# Mutating an antibody against a bacterial OmpA family protein

Target, an OmpA family protein: MIEAPPPPPVAQAPPPPPPAPRKIETLTGPSFDFDKVHLRPEGVAKVEHAVRVMQENPSMHVVVDGYTDSIGSDAYNLKLSERRAEAVRDLMVQKGISASRITTHGYGKARPVASNNTAEGRAENRRVEIVAE

Starting antibody Fv, with heavy (HC) and light (LC) chains each numbered sequentially: VH: EVQLVESGGGLVQPGGSLRLSCAASGFTFSYYAMSWVRQAPGKGPEWVANISSDSSSIHYVDSVKGRFTISRDNAKNSLYLQMNSLRAEDTAVYYCARSHNEFSNLAYWGQGTLVTVSS VL: DIQMTQSPSSLSASVGDRVTVTCRASEFISFFLNWYQQKPGKAPKVLIYAADLLESGVPSRFSGSGSGTDFTLTISSLQPEDFATYYCQQEYTSPLTFGQGTKLEIK

Predicted structure:
């Protein structure tokens, strides 16, 4: 029983970094009805997509983050953004996701994604993001 | 310092038309949604219509749909209500109102303009 | 449409009294409720927005509470200038609707 010496151990690459949080969906003005917290069919479809992603990944947690533009009262914008995030979470729960897998935040006017000095930018800032942890 | 001044009210016969104007000052008009609210004599207020800051979203109370048109001119800091096919039940003081933001409360009201629809 | 019902429709009180007005929505409206004060010949003036947030320049004796369907406006120590009609109003869904009003009169 004479064998070639075993090959040297393969040098291990550094482990891959943890996956970055992935944005699953963004809900903007067309996703919400004129009462500003009820979802229009376009918004419901986006939530359904996030639910499917979570069902395919049973250990996944998501954060639902609400945002406004910079116009108006900071206190109102915090309440509105939280309520919008909660409306999205409530629909996800209604569609079968455990509430324990969902965290909501209302950020009000924080973390703009576009300029608040233009109507187009303000419309982009008025949003809810569903983000995988 | 927010000021809203309504004009264009008056006496009109049933079936007639009026155009109301609201001149805004003391704030950046193009940032805010605007509304018309009316109040009949001895009654509580009734919301009539609103318009988003860029005119992309407009809503009416059912009783005025097809007869009233809300519009705005952001270059002139002005809000308008075109009222056609007027009825006696449209008799009211008409207020323009500014929100806190696109879709918040009716925060600031003008002093109103009287519309009387009578034979 | 969401109906807003105020209670009482009228109220007599003395300067210094604590006054409470209630408002009930026919459907869930979360916190999307405003309170207005109106004096004869004047436009309504917002006191409270988002159920419990005090409008700038409104005296701290005014407060709001509630969520869902049941809401309360409280005046902690009534002043002579507080005799007026008070309205609640929802902005949860269109059409925006007001309560029928509560007239607060001097006793």
């Amino acid at each position: 029983m004479i064998e070639a010496p075993p090959p040297p151990p393969v040098a291990q690459a550094p482990p891959p970094p943890p996956p970055a949080p992935r944005k699953i969906e963004t809900l903007t003005g067309p996703s919400f009805d004129f009462d500003k917290v009820h979802l229009r069919p376009e918004g419901v479809a986006k939530v359904e997509h996030a639910v499917r992603v979570m069902q395919e990944n049973p250990s996944m947690h998501v954060v639902v983050d609400g945002y406004t533009d910079s116009i108006g009262s900071d206190a109102y914008n915090l309440k509105l953004s939280e309520r919008r995030a909660e409306a999205v979470r409530d629909l996800m729960v209604q569609k079968g996701i455990s509430a324990s897998r969902i965290t909501t935040h209302g950020y009000g006017k924080a973390r703009p994604v576009a300029s608040n000095n233009t109507a187009e930018g303000r419309a982009e800032n008025r949003r809810v993001e569903i983000v995988a942890e | 310092e927010v000021q809203l001044v309504e004009s264009g009210g008056g006496l009109v016969q049933p079936g007639g038309s009026l155009r109301l104007s609201c001149a805004a000052s003391g704030f950046t008009f193009s940032y805010y949604a605007m509304s018309w609210v009316r109040q009949a004599p001895g009654k509580g207020p009734e919301w009539v219509a609103n318009i988003s800051s860029d005119s992309s979203s407009i809503h009416y109370v059912d009783s005025v749909k097809g007869r009233f048109t809300i519009s705005r001119d952001n270059a002139k800091n002005s809000l308008y209500l075109q009222m056609n096919s007027l009825r006696a039940e449209d008799t009211a003081v008409y207020y323009c109102a500014r929100s806190h933001n696109e879709f918040s409360n009716l925060a600031y009201w003008g002093q109103g303009t009287l519309v009387t629809v009578s034979s | 449409d969401i109906q807003m019902t105020q209670s009482p429709s009228s109220l007599s009180a003395s300067v210094g009294d604590r006054v409470t007005v209630t408002c009930r929505a026919s459907e869930f409206i979360s916190f999307f409720l405003n309170w207005y004060q109106q004096k004869p010949g004047k436009a309504p003036k917002v006191l409270i927005y988002a159920a419990d947030l005090l409008e700038s320049g409104v005296p701290s004796r005014f407060s709001g509470s509630g969520s869902g369907t049941d809401f309360t406006l409280t005046i902690s120590s009534l002043q002579p200038e507080d005799f007026a009609t008070y309205y609640c109003q929802q902005e949860y869904t269109s059409p925006l609707t007001f309560g029928q009003g509560t007239k607060l009169e001097i006793k």

All structures and binding effects here are computed rather than measured, and they may be mistaken.

## Round 1: HC Y31Q + LC F31L + LC S94L

HC Y31 rested against the target's I71 and R122, LC F31 lay on its K79 and R83, and LC S94 grazed its F34. Predicted affinity decreased sharply from the starting design. The model could not place the variant reliably, so any explanation is tentative, but losing both aromatic rings may have removed important packing.

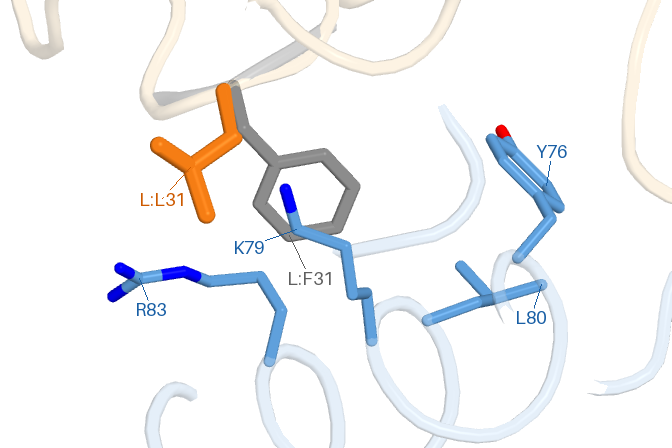
LC F31L near target K79 and R83, overlaid on the earlier pose, with the old side chain gray, the new one orange and target residues blue. Only one of the repeated predictions is pictured each time, with dashes for its possible hydrogen bonds; the text counts only contacts that most of the models share.

## Round 2: HC Y31R + LC S30L + LC F31L

The same aromatic pair was replaced, along with LC S30, which brushed the target's R83. This variant greatly underperformed the start in silico, again without a trustworthy pose. Both rounds suggested that at least one of the rings mattered.

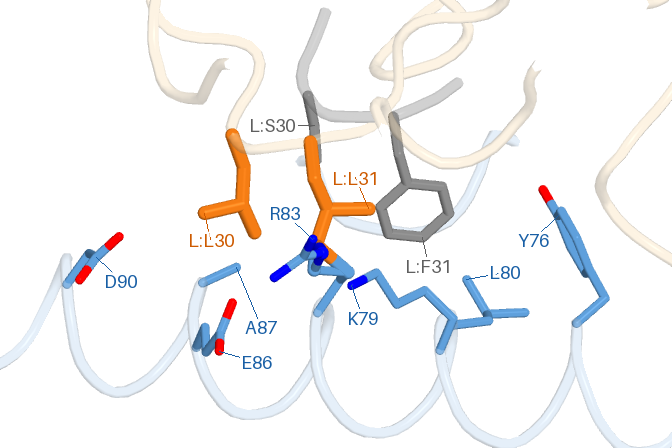
LC F31L and LC S30L near target K79, L80 and R83.

## Round 3: HC S104G + LC E91D

Both original residues met the target's Y76, HC S104 through packing and LC E91 through a hydrogen bond. The predicted effect was positive, and the pair became part of the running best.

Each new residue only skimmed the target's D35. However, HC A33 and HC S52 now packed against target F34, and HC N50 hydrogen-bonded to D35, while some light-chain packing was lost. Smaller side chains may have let the antibody settle closer to this loop.

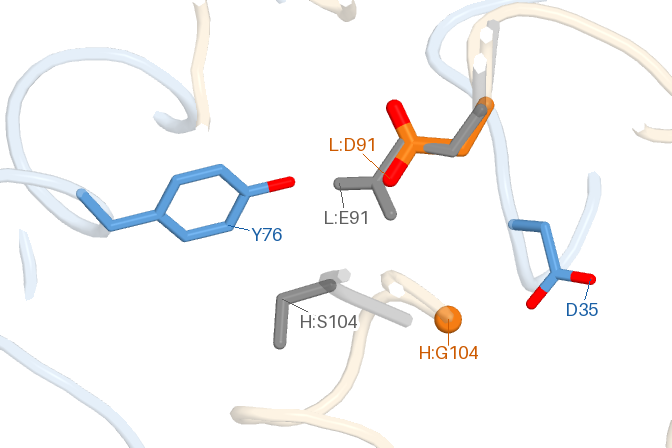
LC E91D and HC S104G beside target D35 and Y76.

## Round 4: LC D91N + LC S94Y

LC D91 lightly touched the target's D35, and LC S94 its K36. The variant was much less likely to bind than the running best, by the model. LC Y94 reached target F34, but the hydrogen bond from HC N50 to D35 disappeared. Removing an acid near K36 or crowding the loop with tyrosine could have been responsible.

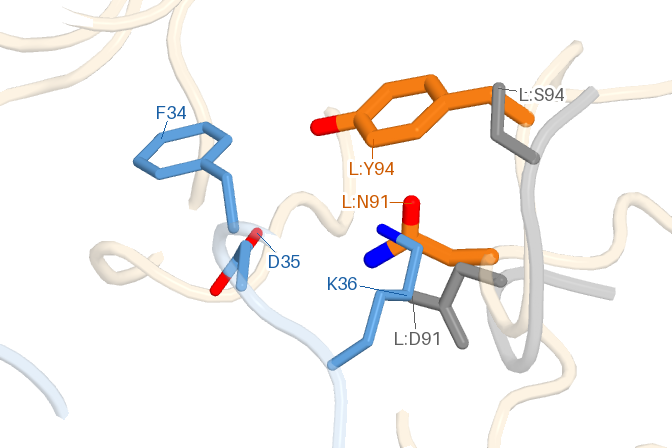
LC S94Y and LC D91N with target F34, D35 and K36.

## Round 5: HC S99G + HC N105F + LC F28W

Neither heavy-chain residue, both in CDR-H3, had a stable target contact, and LC F28 barely reached the target's R83. Predicted affinity increased, and all three mutations were carried forward.

LC W28 packed against R83, as suits a broad ring beside arginine's flat, charged end. The new heavy-chain residues made no stable contact, but HC H100 gained packing on target G72 and Y76 and a hydrogen bond to the S73 backbone. A reshaped CDR-H3 may therefore have contributed too.

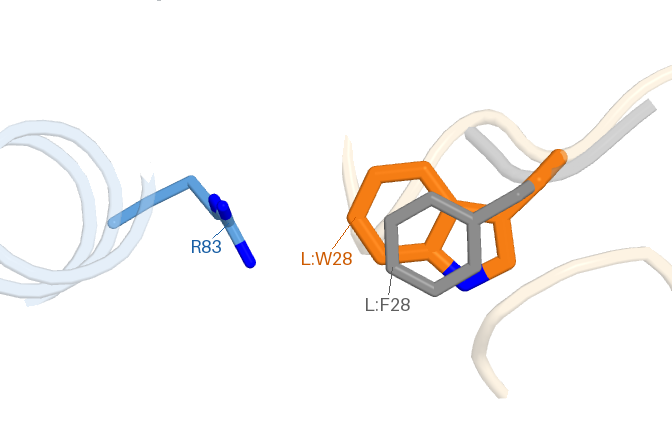
LC F28W next to target R83.

## Round 6: HC E102Q + HC F103Y

HC E102 grazed the target's F34 and R126. HC F103 packed on target K36 and R84, and had a backbone hydrogen bond with K36. These mutations were predicted to diminish binding.

HC Q102 lay against R126, while HC Y103 kept only the K36 packing. Neutralizing an acid near arginine may have been costly, although the added hydroxyl could also have disturbed the loop.

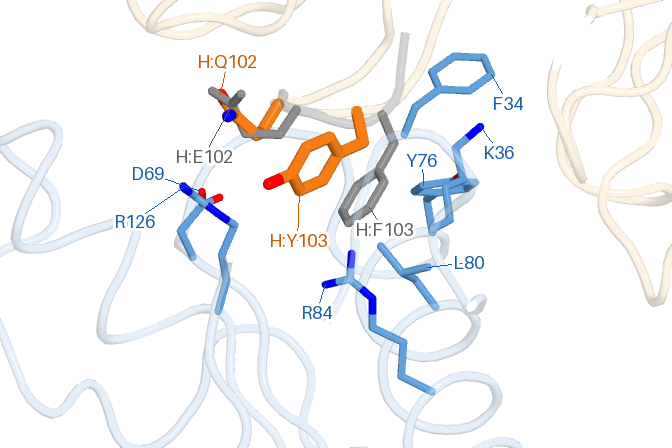
HC F103Y and HC E102Q among target F34, K36, R84 and R126.

## Round 7: HC S52N + LC E55Q + LC L96W

None of these residues held a lasting contact with the target in the running best. Predicted affinity stayed about level, and the mutations were not kept. LC W96 reached the target's F34, but that aromatic contact brought no net gain in this combination.

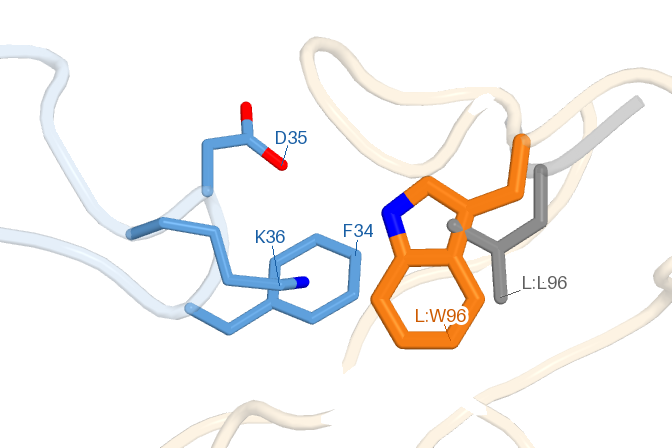
LC L96W near target F34, D35 and K36.

## Round 8: HC S57R + LC A50R + LC D52A

HC S57 brushed the target's F34. LC A50 sat against target Y76 and K79, with a backbone hydrogen bond to K79, and LC D52 formed a salt bridge with that lysine. The predicted effect was strongly negative.

No dependable pose emerged. Removing the lysine's acidic partner while placing a bulky positive charge beside it was a plausible cause.

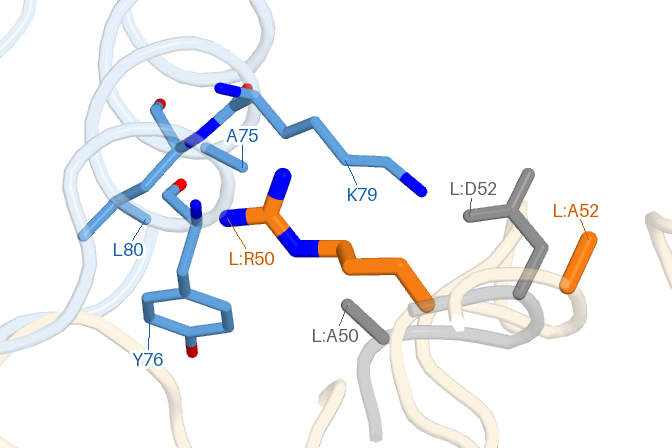
LC A50R and LC D52A by target Y76 and K79, overlaid on the earlier pose.

## Round 9: HC D54F + HC F103Q + LC F32Y

HC D54 touched the target's A119, HC F103 its K36 and R84, and LC F32 its K36, V37, L80 and R83. The variant underperformed the running best in silico by a wide margin.

HC F54 still met A119, but HC Q103 shifted to L80, and LC Y32 lost V37 and L80. New hydrogen bonds to target D33 apparently could not compensate for disrupted packing around the two former phenylalanines.

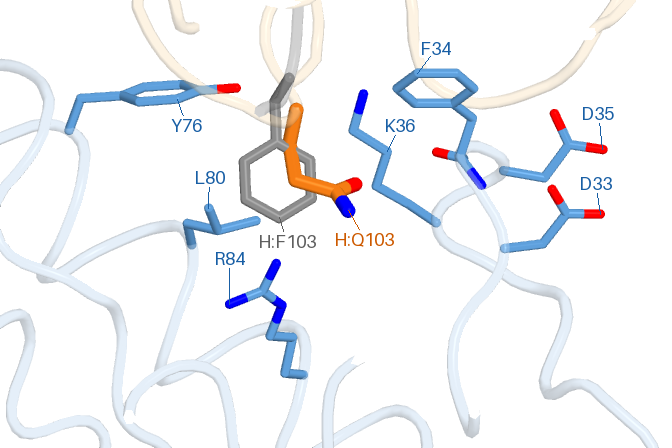
HC F103Q with target K36, L80 and R84.

## Round 10: HC A33G + HC S55G + LC L96W

All three original residues lacked stable target contacts. The combination was more likely to bind, by the model, and became the running best.

LC W96 packed on the target's F34, while neither glycine made a lasting contact. HC E102 gained salt bridges with target R122 and R126, despite also approaching the acidic D69. Since LC L96W had brought no net gain in round 7, the glycines may have helped by giving the loops room to adjust.

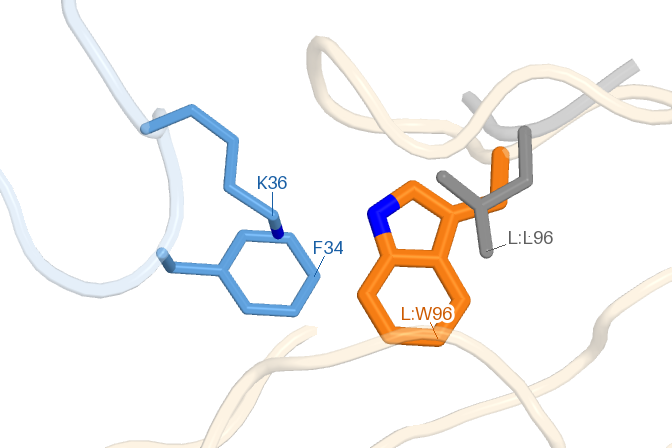
LC L96W beside target F34 and K36.

## Round 11: HC D54H + LC S30P + LC F31Y

HC D54 rested on the target's A119, LC S30 skimmed its R83, and LC F31 covered its K79 and R83. Predicted affinity decreased steeply.

LC Y31 hydrogen-bonded to the K79 backbone but lost R83, and HC H54 barely reached A119. Proline may also have distorted CDR-L1, so the loss could not be assigned to one mutation.

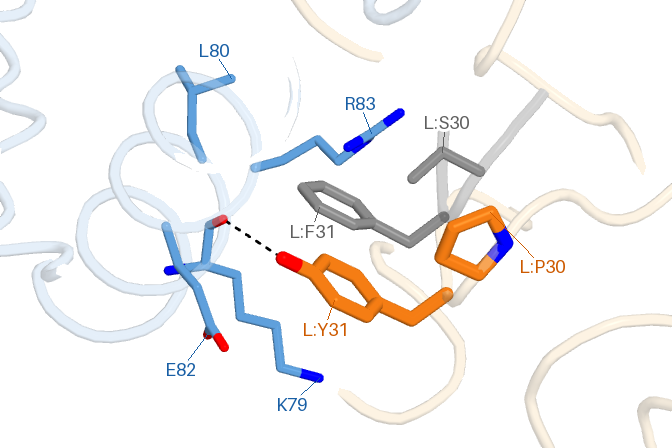
LC F31Y and LC S30P near target K79 and R83.

## Round 12: HC S52N + HC L106A + LC E55Q

These positions had no persistent target contacts. The predicted effect was roughly neutral, leaving the running best in place. The replacements also stayed off the target, and contacts gained and lost elsewhere seemed to balance.

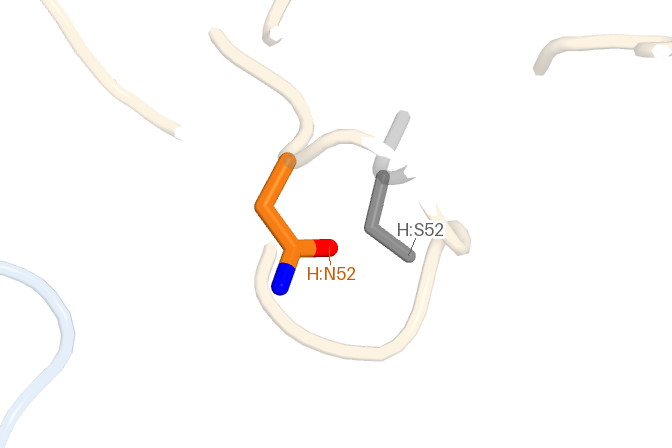
HC S52N, with no target residue close enough to draw.

## Round 13: HC S52N + LC E55Q + LC P95S

The recurring pair was joined by a mutation at LC P95, which likewise had no steady target contact. The variant performed about as well as the running best in silico and was not retained. None of the new residues engaged the target, which probably explains the tolerance.

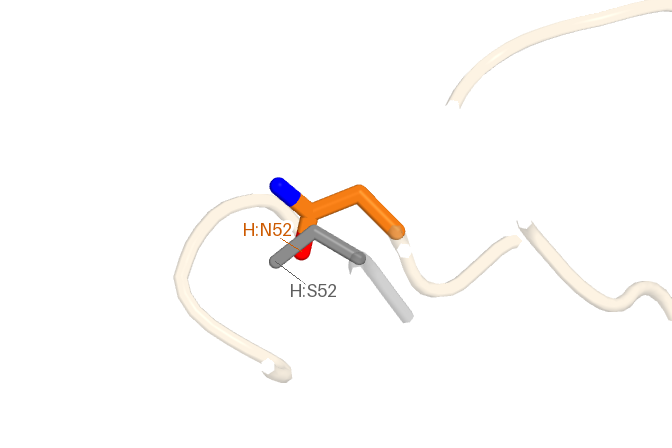
HC S52N, shown without target residues because none lies near enough.

## Round 14: HC F103D + HC F105V + LC W96V

HC F103 now packed on the target's D33, F34 and R126, with a backbone hydrogen bond to K36. HC F105 lay on target Y76, and LC W96 on F34. The mutations were predicted to diminish binding severely.

HC D103 moved to Y76, HC V105 barely touched it, and LC V96 lost F34. Removing three rings likely stripped away much of the nonpolar packing.

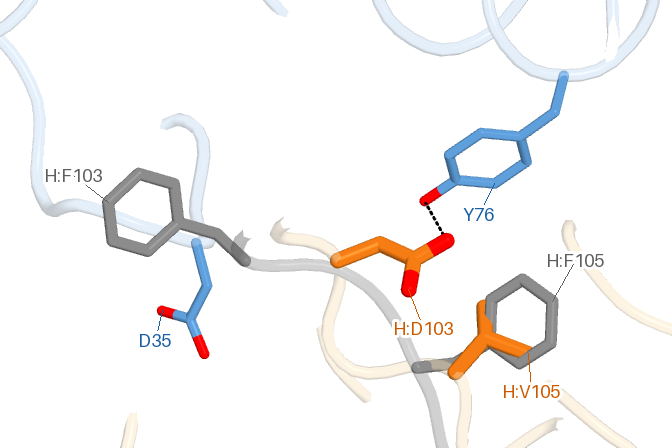
HC F103D and HC F105V near target D35 and Y76, with the old binder overlaid on the new pose.

## Round 15: HC D54V + HC H100V + LC D91W

HC D54 touched the target's A119. HC H100 packed along target G72, S73 and Y76 and hydrogen-bonded to the S73 backbone. LC D91 held target K36 through a salt bridge and a backbone hydrogen bond. The variant was far less likely to bind, by the model.

HC V54 kept A119, but HC V100 only grazed the target, and LC W91 packed on Y76 instead of pairing with K36. Hydrophobic side chains were probably poor substitutes for those polar links.

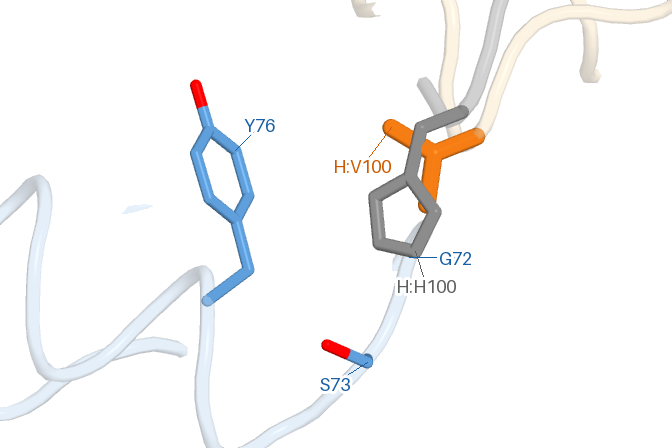
HC H100V beside target G72, S73 and Y76.

## The best design and what the predictions favor

The best design came from round 10. It combined HC A33G + S55G + S99G + S104G + N105F with LC F28W + E91D + L96W, and greatly outperformed the start in silico, with a confidently modelled interface.

Final sequence: VH: EVQLVESGGGLVQPGGSLRLSCAASGFTFSYYGMSWVRQAPGKGPEWVANISSDGSSIHYVDSVKGRFTISRDNAKNSLYLQMNSLRAEDTAVYYCARGHNEFGFLAYWGQGTLVTVSS VL: DIQMTQSPSSLSASVGDRVTVTCRASEWISFFLNWYQQKPGKAPKVLIYAADLLESGVPSRFSGSGSGTDFTLTISSLQPEDFATYYCQQDYTSPWTFGQGTKLEIK

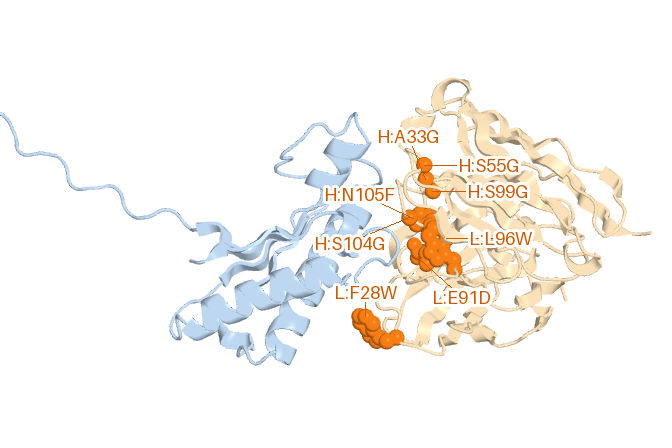
The whole final complex, with the target pale blue, the binder pale orange and side chains that differ from the start as orange spheres.

The predictions favored aromatic packing across the site. HC F103 and LC W96 met the target's F34, HC Y31 and HC Y32 its I71, and HC H100 and HC F105 its Y76. LC W28, LC F31 and LC F32 gathered around target R83 on the same helix as Y76.

They also favored acids facing the target's basic residues: LC D91 at K36, LC D52 at K79, and HC E102 at R122 and R126. Glycines at HC 33, 55, 99 and 104 accompanied the predicted gains, perhaps by helping neighboring residues fit.

Because mutations always came in groups, individual preferences remain inferences. On that evidence, the model argued against neutralizing those acids, shrinking the contacting rings, adding positive charge beside target K79, or replacing HC D54. Even tyrosine in place of an interface phenylalanine appeared only in variants with lower predicted affinity.